# Editing a minibinder against the ribonuclease P protein component

The starting design is a helical, 94-residue minibinder that lays its second and fourth helices against the ribonuclease P protein component, with its third helix and a loop also making contact.

Target: MLATRNRLRTSTDFSTTVRSGVRNGRRNVVLYTVAIAADEPSRIGFIVSKSVGNAVVRNLVKRRLREAGALSLQQYGTGFAIVVRALPAAAAASWDQLLADYNAALETTMKRLGGRLPRAASVVSRETRQEGTPRA

Starting design: MEELEKKIIEVLERLYEENPEEFKKIMEEYIDSPEDMIDMTIIAFFRLGVVPVVKKEVFGEEGKELDEDEFEFVFDILEEFVKKLVKKYKEENQ

Co-folded model of the target and the binder:
Amino acid sequence: MLATRNRLRTSTDFSTTVRSGVRNGRRNVVLYTVAIAADEPSRIGFIVSKSVGNAVVRNLVKRRLREAGALSLQQYGTGFAIVVRALPAAAAASWDQLLADYNAALETTMKRLGGRLPRAASVVSRETRQEGTPRA
Amino acid sequence: MEELEKKIIEVLERLYEENPEEFKKIMEEYIDSPEDMIDMTIIAFFRLGVVPVVKKEVFGEEGKELDEDEFEFVFDILEEFVKKLVKKYKEENQ
């Protein structure tokens, strides 16, 4: 479950993130990601409109996206505001499909943000070998 | 909530009508991708300040934040409005 401190809750924060964030869309979701102060807890907000389905379907999709968001905080726990918009296809998507789309969109936005962030953390650090390092 | 919806639609219509070149540019650029046209048009409304305008003019208090349910209500209306705009634009420009 996504902790309260990691929920994006104000309409100002939603607006700023959608307006200014780096966007990436997949079949089931669109993500908007913006950098915030590096020592602030990351905050994730969710938009699941009526286009996704009835209240039962929307609540299920919201719950799954909150779980995907919570998992992503293992890597991105500070320094970001993220808005996750569910697309109509999300209604029929499996958990694995939603999670894969969420992670792929997030990684894409993070790579594009790398060109817009201060370079305080070096990519040569062992703790950041997820990007640009030989892994497999 | 019909009264709130009408007020929100009036804000959207005003923002759209006051910024014809911005919306024309988006619609022309994304004519081949209706999904992108919808998304970029929604983003344009956020850039034009739709949320603070709705907070002030519809909910009656400058500086008051919309809660999650209120924000979703506004977003639902915005999304449907944009879908109609995109449909109308495509019908007029085929």

On the binder's second helix, D36 and D39 pair with target R23, and D39 also reaches target R85 and Y32. Binder F46 rests on target S15 and V18, while the loop's E65 and L66 meet the target around S11. From the fourth helix, F71 and F75 cover target I47, and E79 bonds to target S49, S51 and R85.

Every structure and outcome here is a computer prediction, with nothing measured at the bench. Each design is made from, and compared with, the best design so far.

## Design 1: E to M at position 72

Binder E72, on the fourth helix, forms a salt bridge with target K62. With methionine there, the modelled interaction gets stronger, and the edit is carried forward. M72 packs against target I47 and S49, although binder E68 loses its bridge to target R66. Extending the nonpolar contact around target I47 probably outweighs the lost charge pairs.

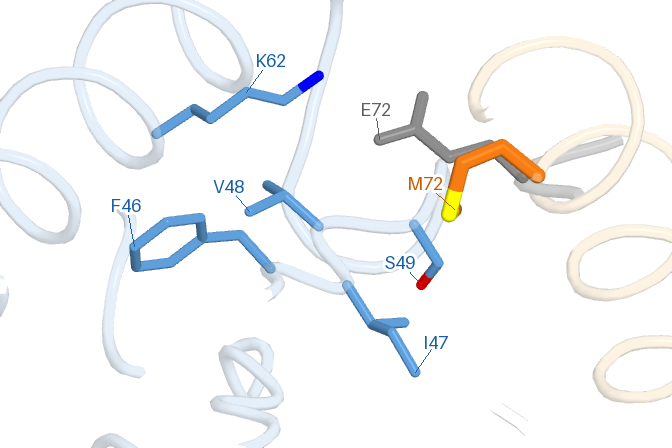
Binder E72 (old side chain, gray) becomes M72 (new, orange) near target I47, S49 and K62 (blue). Dashes in these pictures mark polar contacts in a single prediction; the text follows the consensus of the predictions, so the two can differ.

## Design 2: E to R at position 68

Binder E68 only grazes target R9, F46 and K62. Predicted affinity is far lower with arginine. R68 sits close to target R66, so repulsion between positive charges is the likely cause.

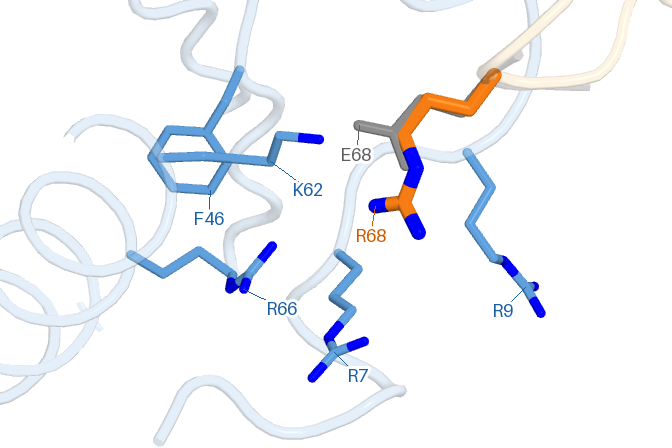
R68 replaces binder E68 near target R9, K62 and R66.

## Design 3: E to T at position 79

Binder E79 hydrogen-bonds to target S49 and S51 and pairs with R85. This design is predicted to bind much more weakly. T79 holds no steady contact, and binder F75 slips off target S49; a new bridge from binder E68 to target K62 does not compensate. Threonine presumably lacks both the reach and the charge this site needs.

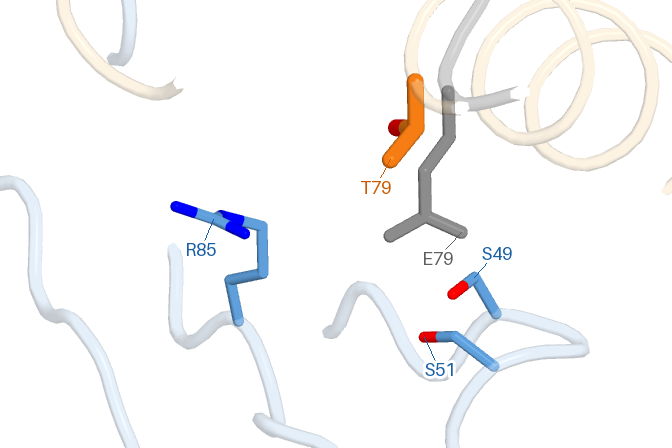
T79 replaces binder E79 beside target S49, S51 and R85.

## Design 4: D to N at position 39, K to T at position 55

Binder D39 bridges target R23 and R85 and hydrogen-bonds to Y32, while K55, on the third helix, brushes target S11 and T12. Predicted affinity barely moves, and neither edit is kept. N39 hydrogen-bonds to target R85, T55 makes no lasting contact, and binder F46 gains target R19. A neutral polar group seems tolerable at 39, at least in this pairing.

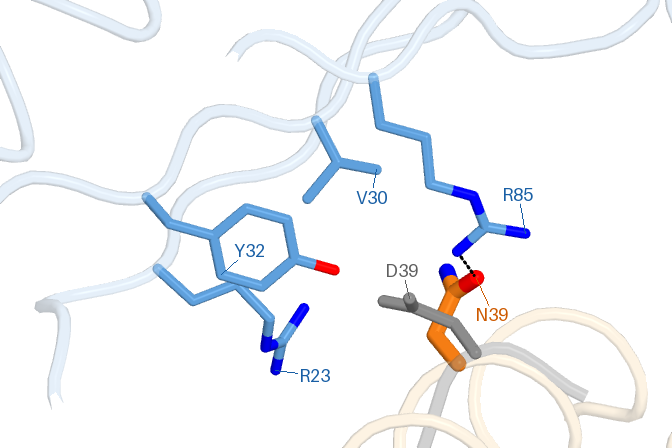
N39 replaces binder D39 among target R23, Y32 and R85.

## Design 5: F to M at position 46, F to L at position 71

Binder F46 lies on target S15 and V18, and F71 on target S11, F14 and I47. The modelled interaction gets much weaker. M46 keeps the same partners, but L71 misses target I47, and binder M72 and F75 leave target S49. The smaller side chains may loosen the packing, though their effects cannot be separated.

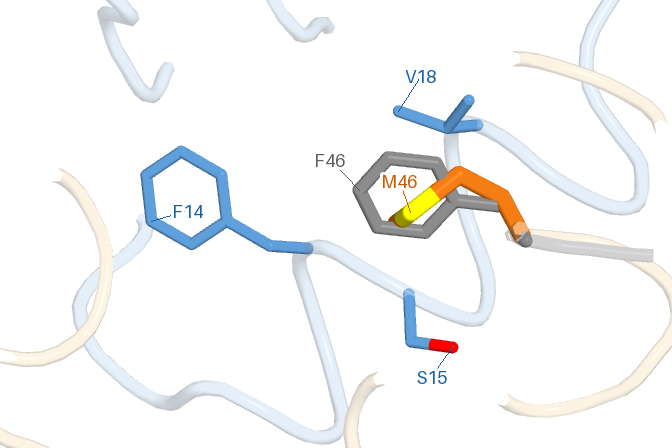
M46 replaces binder F46 near target F14, S15 and V18.

## Design 6: M to F at position 40, D to R at position 76

Binder M40 leans on target R23; D76 contacts target K50 and hydrogen-bonds to its backbone. Predicted affinity falls sharply, and the binder has no reliable placement. Arginine beside a target lysine could be repulsive, but the bulkier F40 may also contribute.

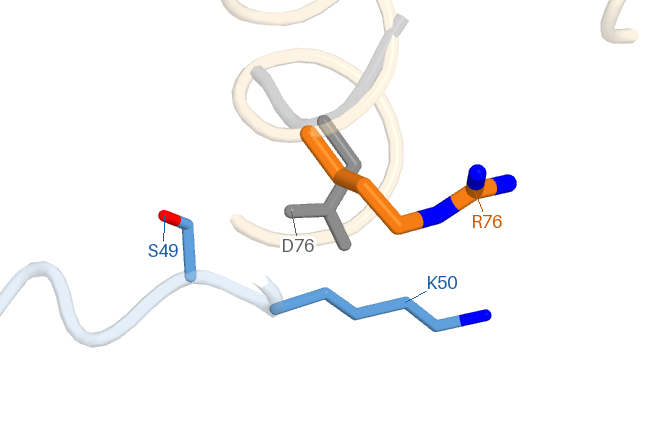
R76 replaces binder D76 beside target S49 and K50.

## Design 7: L to V at position 66, F to M at position 75

Binder L66 packs against target S11 and hydrogen-bonds to it through the backbone, while F75 covers target I47 and S49. The pair is predicted to bind far more weakly. V66 still touches target S11 but loses the hydrogen bonds, and M75 retains only target I47. Either loss could be responsible.

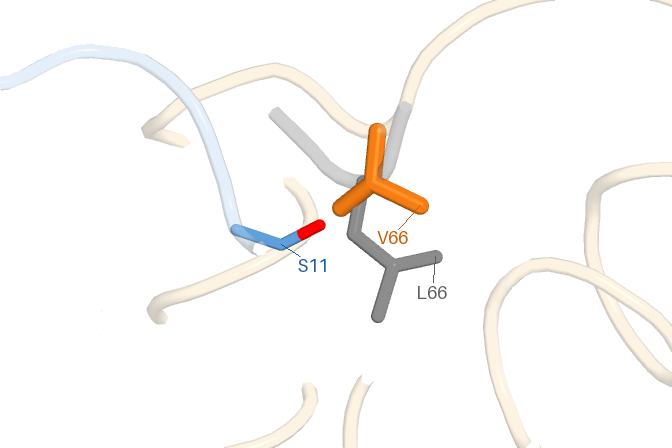
V66 replaces binder L66 next to target S11.

## Design 8: R to V at position 47, G to P at position 63, E to K at position 65

Binder R47 rests on target R19, G63 has no steady partner, and E65 touches target T10 and hydrogen-bonds to S11 and T12. The result is a much weaker modelled interaction. V47 scarcely reaches target R19, neither P63 nor K65 holds a contact, and binder L66 loses a hydrogen bond to target S11. Disruption of the loop's bonding is a plausible explanation.

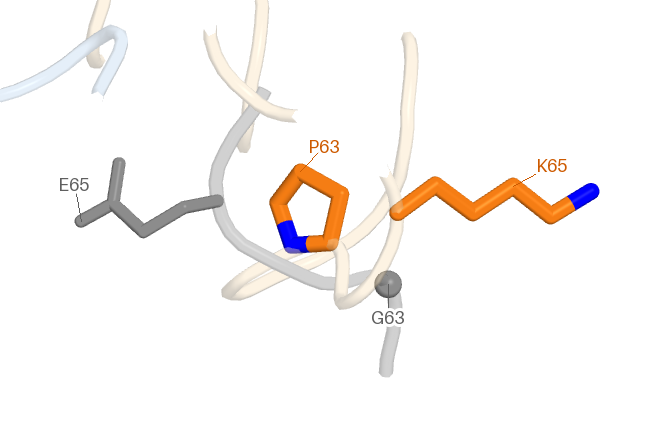
P63 and K65 replace binder G63 and E65, with the old binder laid onto the new pose and no target residue near enough to draw.

## Design 9: D to A at position 39, E to R at position 79

Binder D39 and E79 both pair with target R85, and D39 also with R23. Predicted affinity is far lower, with no dependable pose. Removing both acids and adding a positive charge probably leaves the binder poorly matched to these arginines.

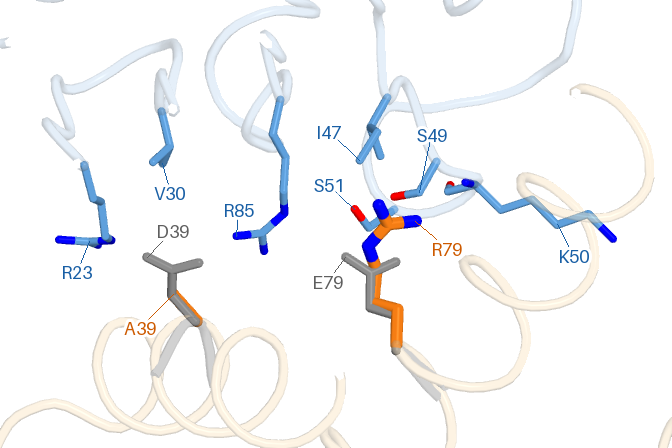
A39 and R79 replace binder D39 and E79, laid onto the earlier pose near target R23, S49, S51 and R85.

## Design 10: P to K at position 20, I to V at position 43, R to K at position 47

Binder P20, on the first helix, has no steady target contact; I43 sits on target Y32, and R47 on target R19. This design is predicted to bind more tightly, so all three edits stay. K20 also lacks a partner, V43 only skims target V18 and Y32, K47 keeps target R19, and binder F46 now reaches R19 too. These small shifts do not clearly explain the gain or single out an edit.

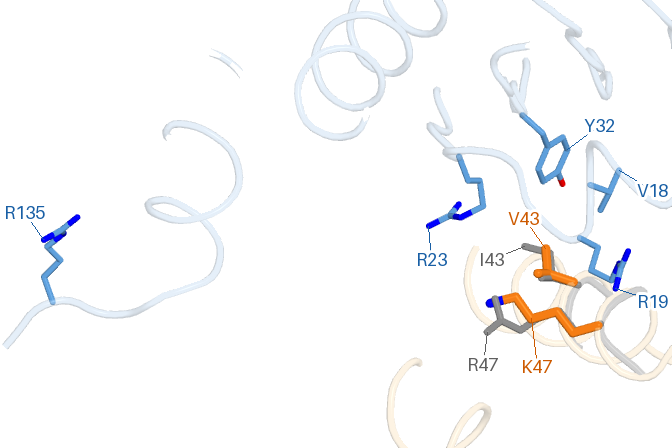
V43 and K47 replace binder I43 and R47 near target V18, R19 and Y32.

## Design 11: D to N at position 36, D to T at position 67, K to R at position 90

Binder D36 now only grazes target R23, D67 brushes target R9, and K90 has no regular partner. The modelled interaction is essentially unchanged, and the edits are dropped. N36 still grazes target R23, T67 and R90 hold nothing, and binder M72 leaves target S49. These positions appear peripheral.

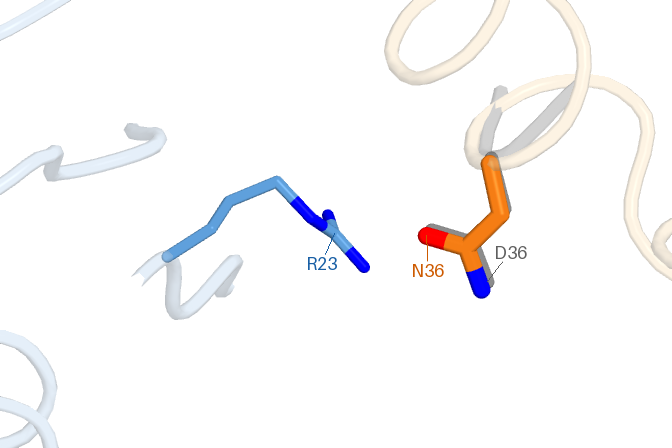
N36 replaces binder D36 near target R23.

## Design 12: M to W at position 72, F to Y at position 75, E to S at position 79

Binder M72 and F75 share target I47 and S49, while F75 and E79 both meet target R85. Predicted affinity drops steeply, and the pose becomes uncertain. Crowding is possible, but shortening E79 was already costly alone, so the new rings need not be the cause.

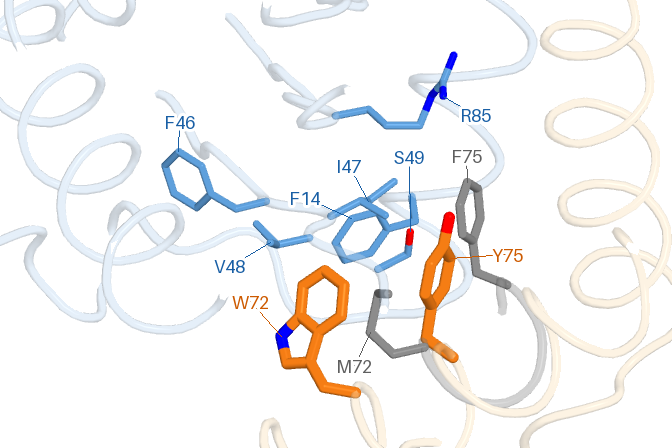
W72 and Y75 replace binder M72 and F75 near target I47, S49 and R85.

## Design 13: F to A at position 75

Binder F75 spans target I47, S49 and R85. With alanine, the design is predicted to bind much more weakly. A75 hardly reaches target I47, and binder M72 trades target S49 for F14. Losing the ring probably leaves a gap in the interface.

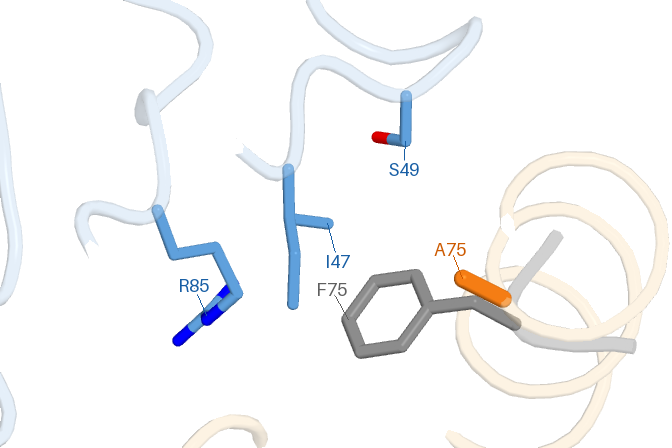
A75 replaces binder F75 facing target I47, S49 and R85.

## Design 14: F to I at position 75

Isoleucine takes the place of the same binder ring over target I47, S49 and R85. The modelled interaction gets weaker, though less drastically than with alanine. I75 only brushes target I47 and S49. Nonpolar bulk seems to help, but a branched chain apparently cannot match the flat ring's coverage.

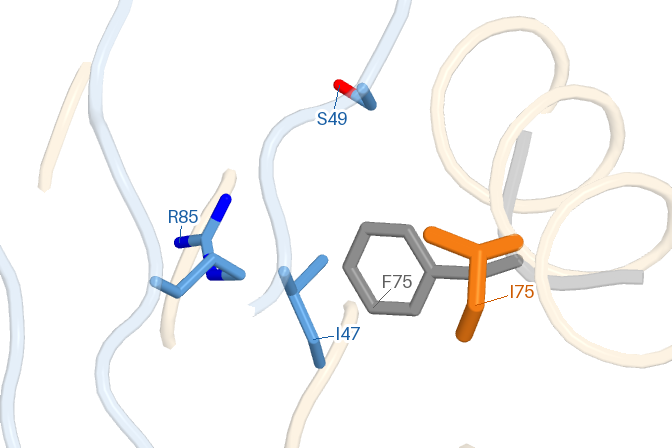
I75 replaces binder F75 facing target I47, S49 and R85.

## Design 15: V to N at position 51, F to K at position 71, F to Y at position 75

Binder V51 touches target S11 and S15, F71 lies on target S11, F14 and I47, and F75 covers target I47, S49 and R85. Predicted affinity is much lower, and no convincing pose emerges. Each edit adds polarity to a packed surface, with lysine against target F14 and I47 a likely but unproven culprit.

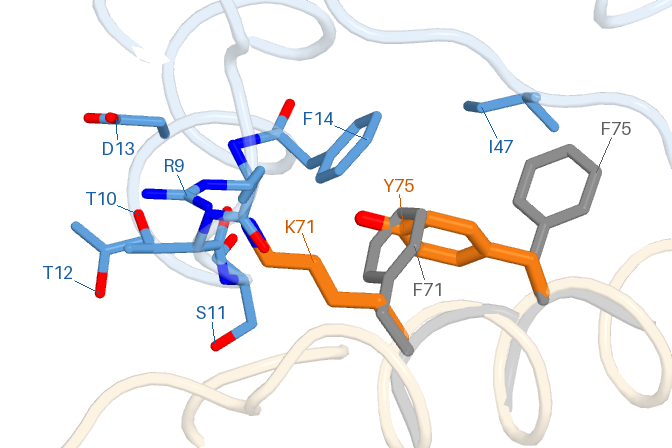
K71 and Y75 replace binder F71 and F75, laid onto the earlier pose near target S11, F14 and I47.

## Design 16: F to M at position 46, E to R at position 79

Binder F46 covers target S15, V18 and R19, while E79 bonds to target S49, S51 and R85. Here the modelled interaction is far weaker, without a trustworthy placement. Reversing the charge facing target R85 could suffice, leaving the effect of M46 unresolved.

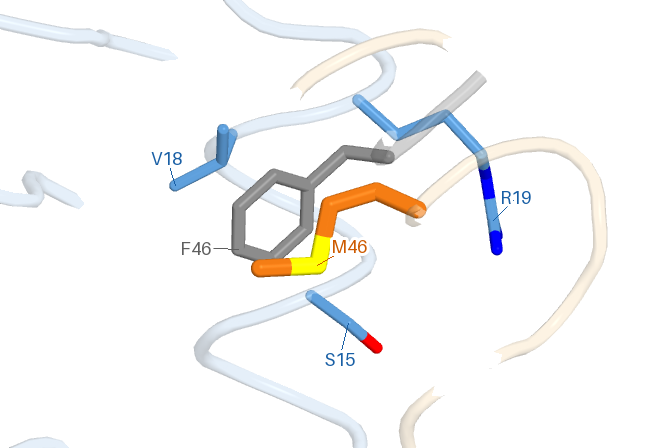
M46 replaces binder F46 near target S15, V18 and R19.

## Design 17: K to E at position 55, K to M at position 83

Binder K55 lightly touches target S11 and T12, and K83 grazes target S51. Predicted affinity is higher, and both edits are kept. E55 hydrogen-bonds to target S11, which binder E65 and V51 release, while M83 still only grazes target S51. The new bond may help, as may removing two positive charges near a basic target.

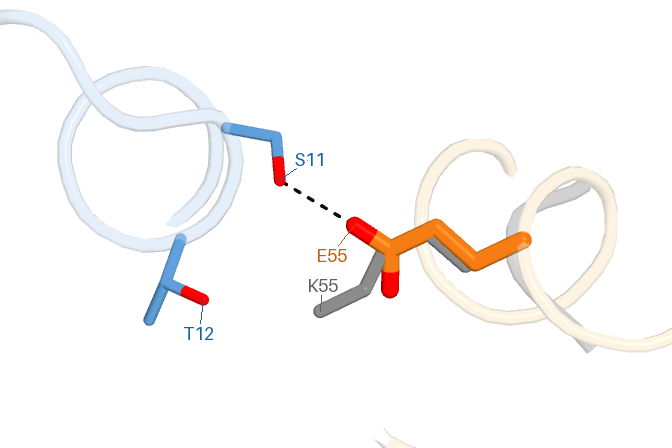
E55 replaces binder K55 beside target S11 and T12.

## Design 18: S to Y at position 33

Binder S33 sits in a loop without steady target contact. Tyrosine leaves predicted affinity about the same and is not retained. Y33 finds no lasting partner either, which likely explains the indifference.

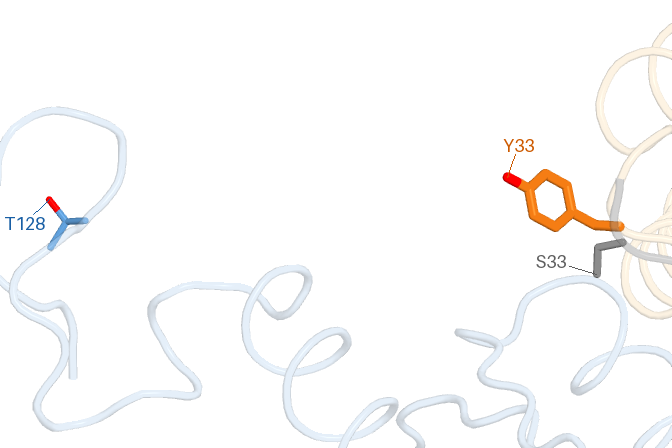
Y33 replaces binder S33 near target T128.

## The final design

Design 17 is the best overall and is predicted to bind far more tightly than the start, with a confidently modelled interface. It carries the new binder residues K20, V43, K47, E55, M72 and M83.

Final design: MEELEKKIIEVLERLYEENKEEFKKIMEEYIDSPEDMIDMTIVAFFKLGVVPVVEKEVFGEEGKELDEDEFMFVFDILEEFVMKLVKKYKEENQ

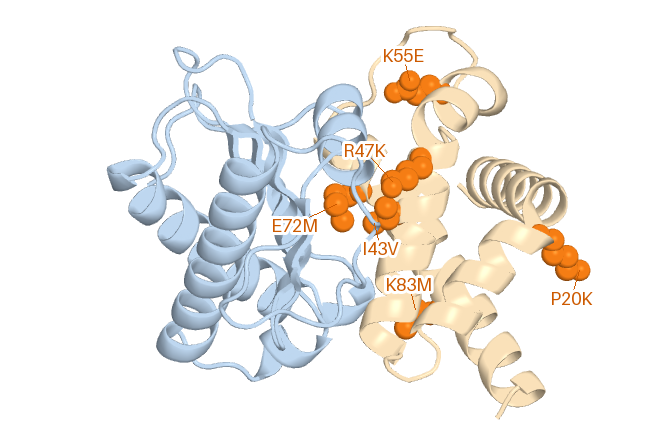
The final complex shows the target in pale blue, the binder in pale orange and the changed side chains as orange spheres.

## What this target wants from a binder

The predictions favor nonpolar packing around target F14, I47 and S49, supplied by binder F71, M72 and F75. Methionine outdoes glutamate at 72, and phenylalanine outdoes isoleucine and alanine at 75. Beside this patch, they favor glutamate at 79, reaching target S49, S51 and R85.

The preferred model also keeps binder F46 on target S15, V18 and R19, D39 between target R23 and R85, D76 at target K50, and E55, E65 and L66 hydrogen-bonded around target S11 and T12. These positions were only edited in combination, so their individual needs are less certain, and asparagine may serve at 39.

The predictions argue against shrinking F75, shortening E79 or placing arginine at 68. More tentatively, they disfavor positive charges at binder positions 65, 71, 76 and 79, where the design meets this basic target closely.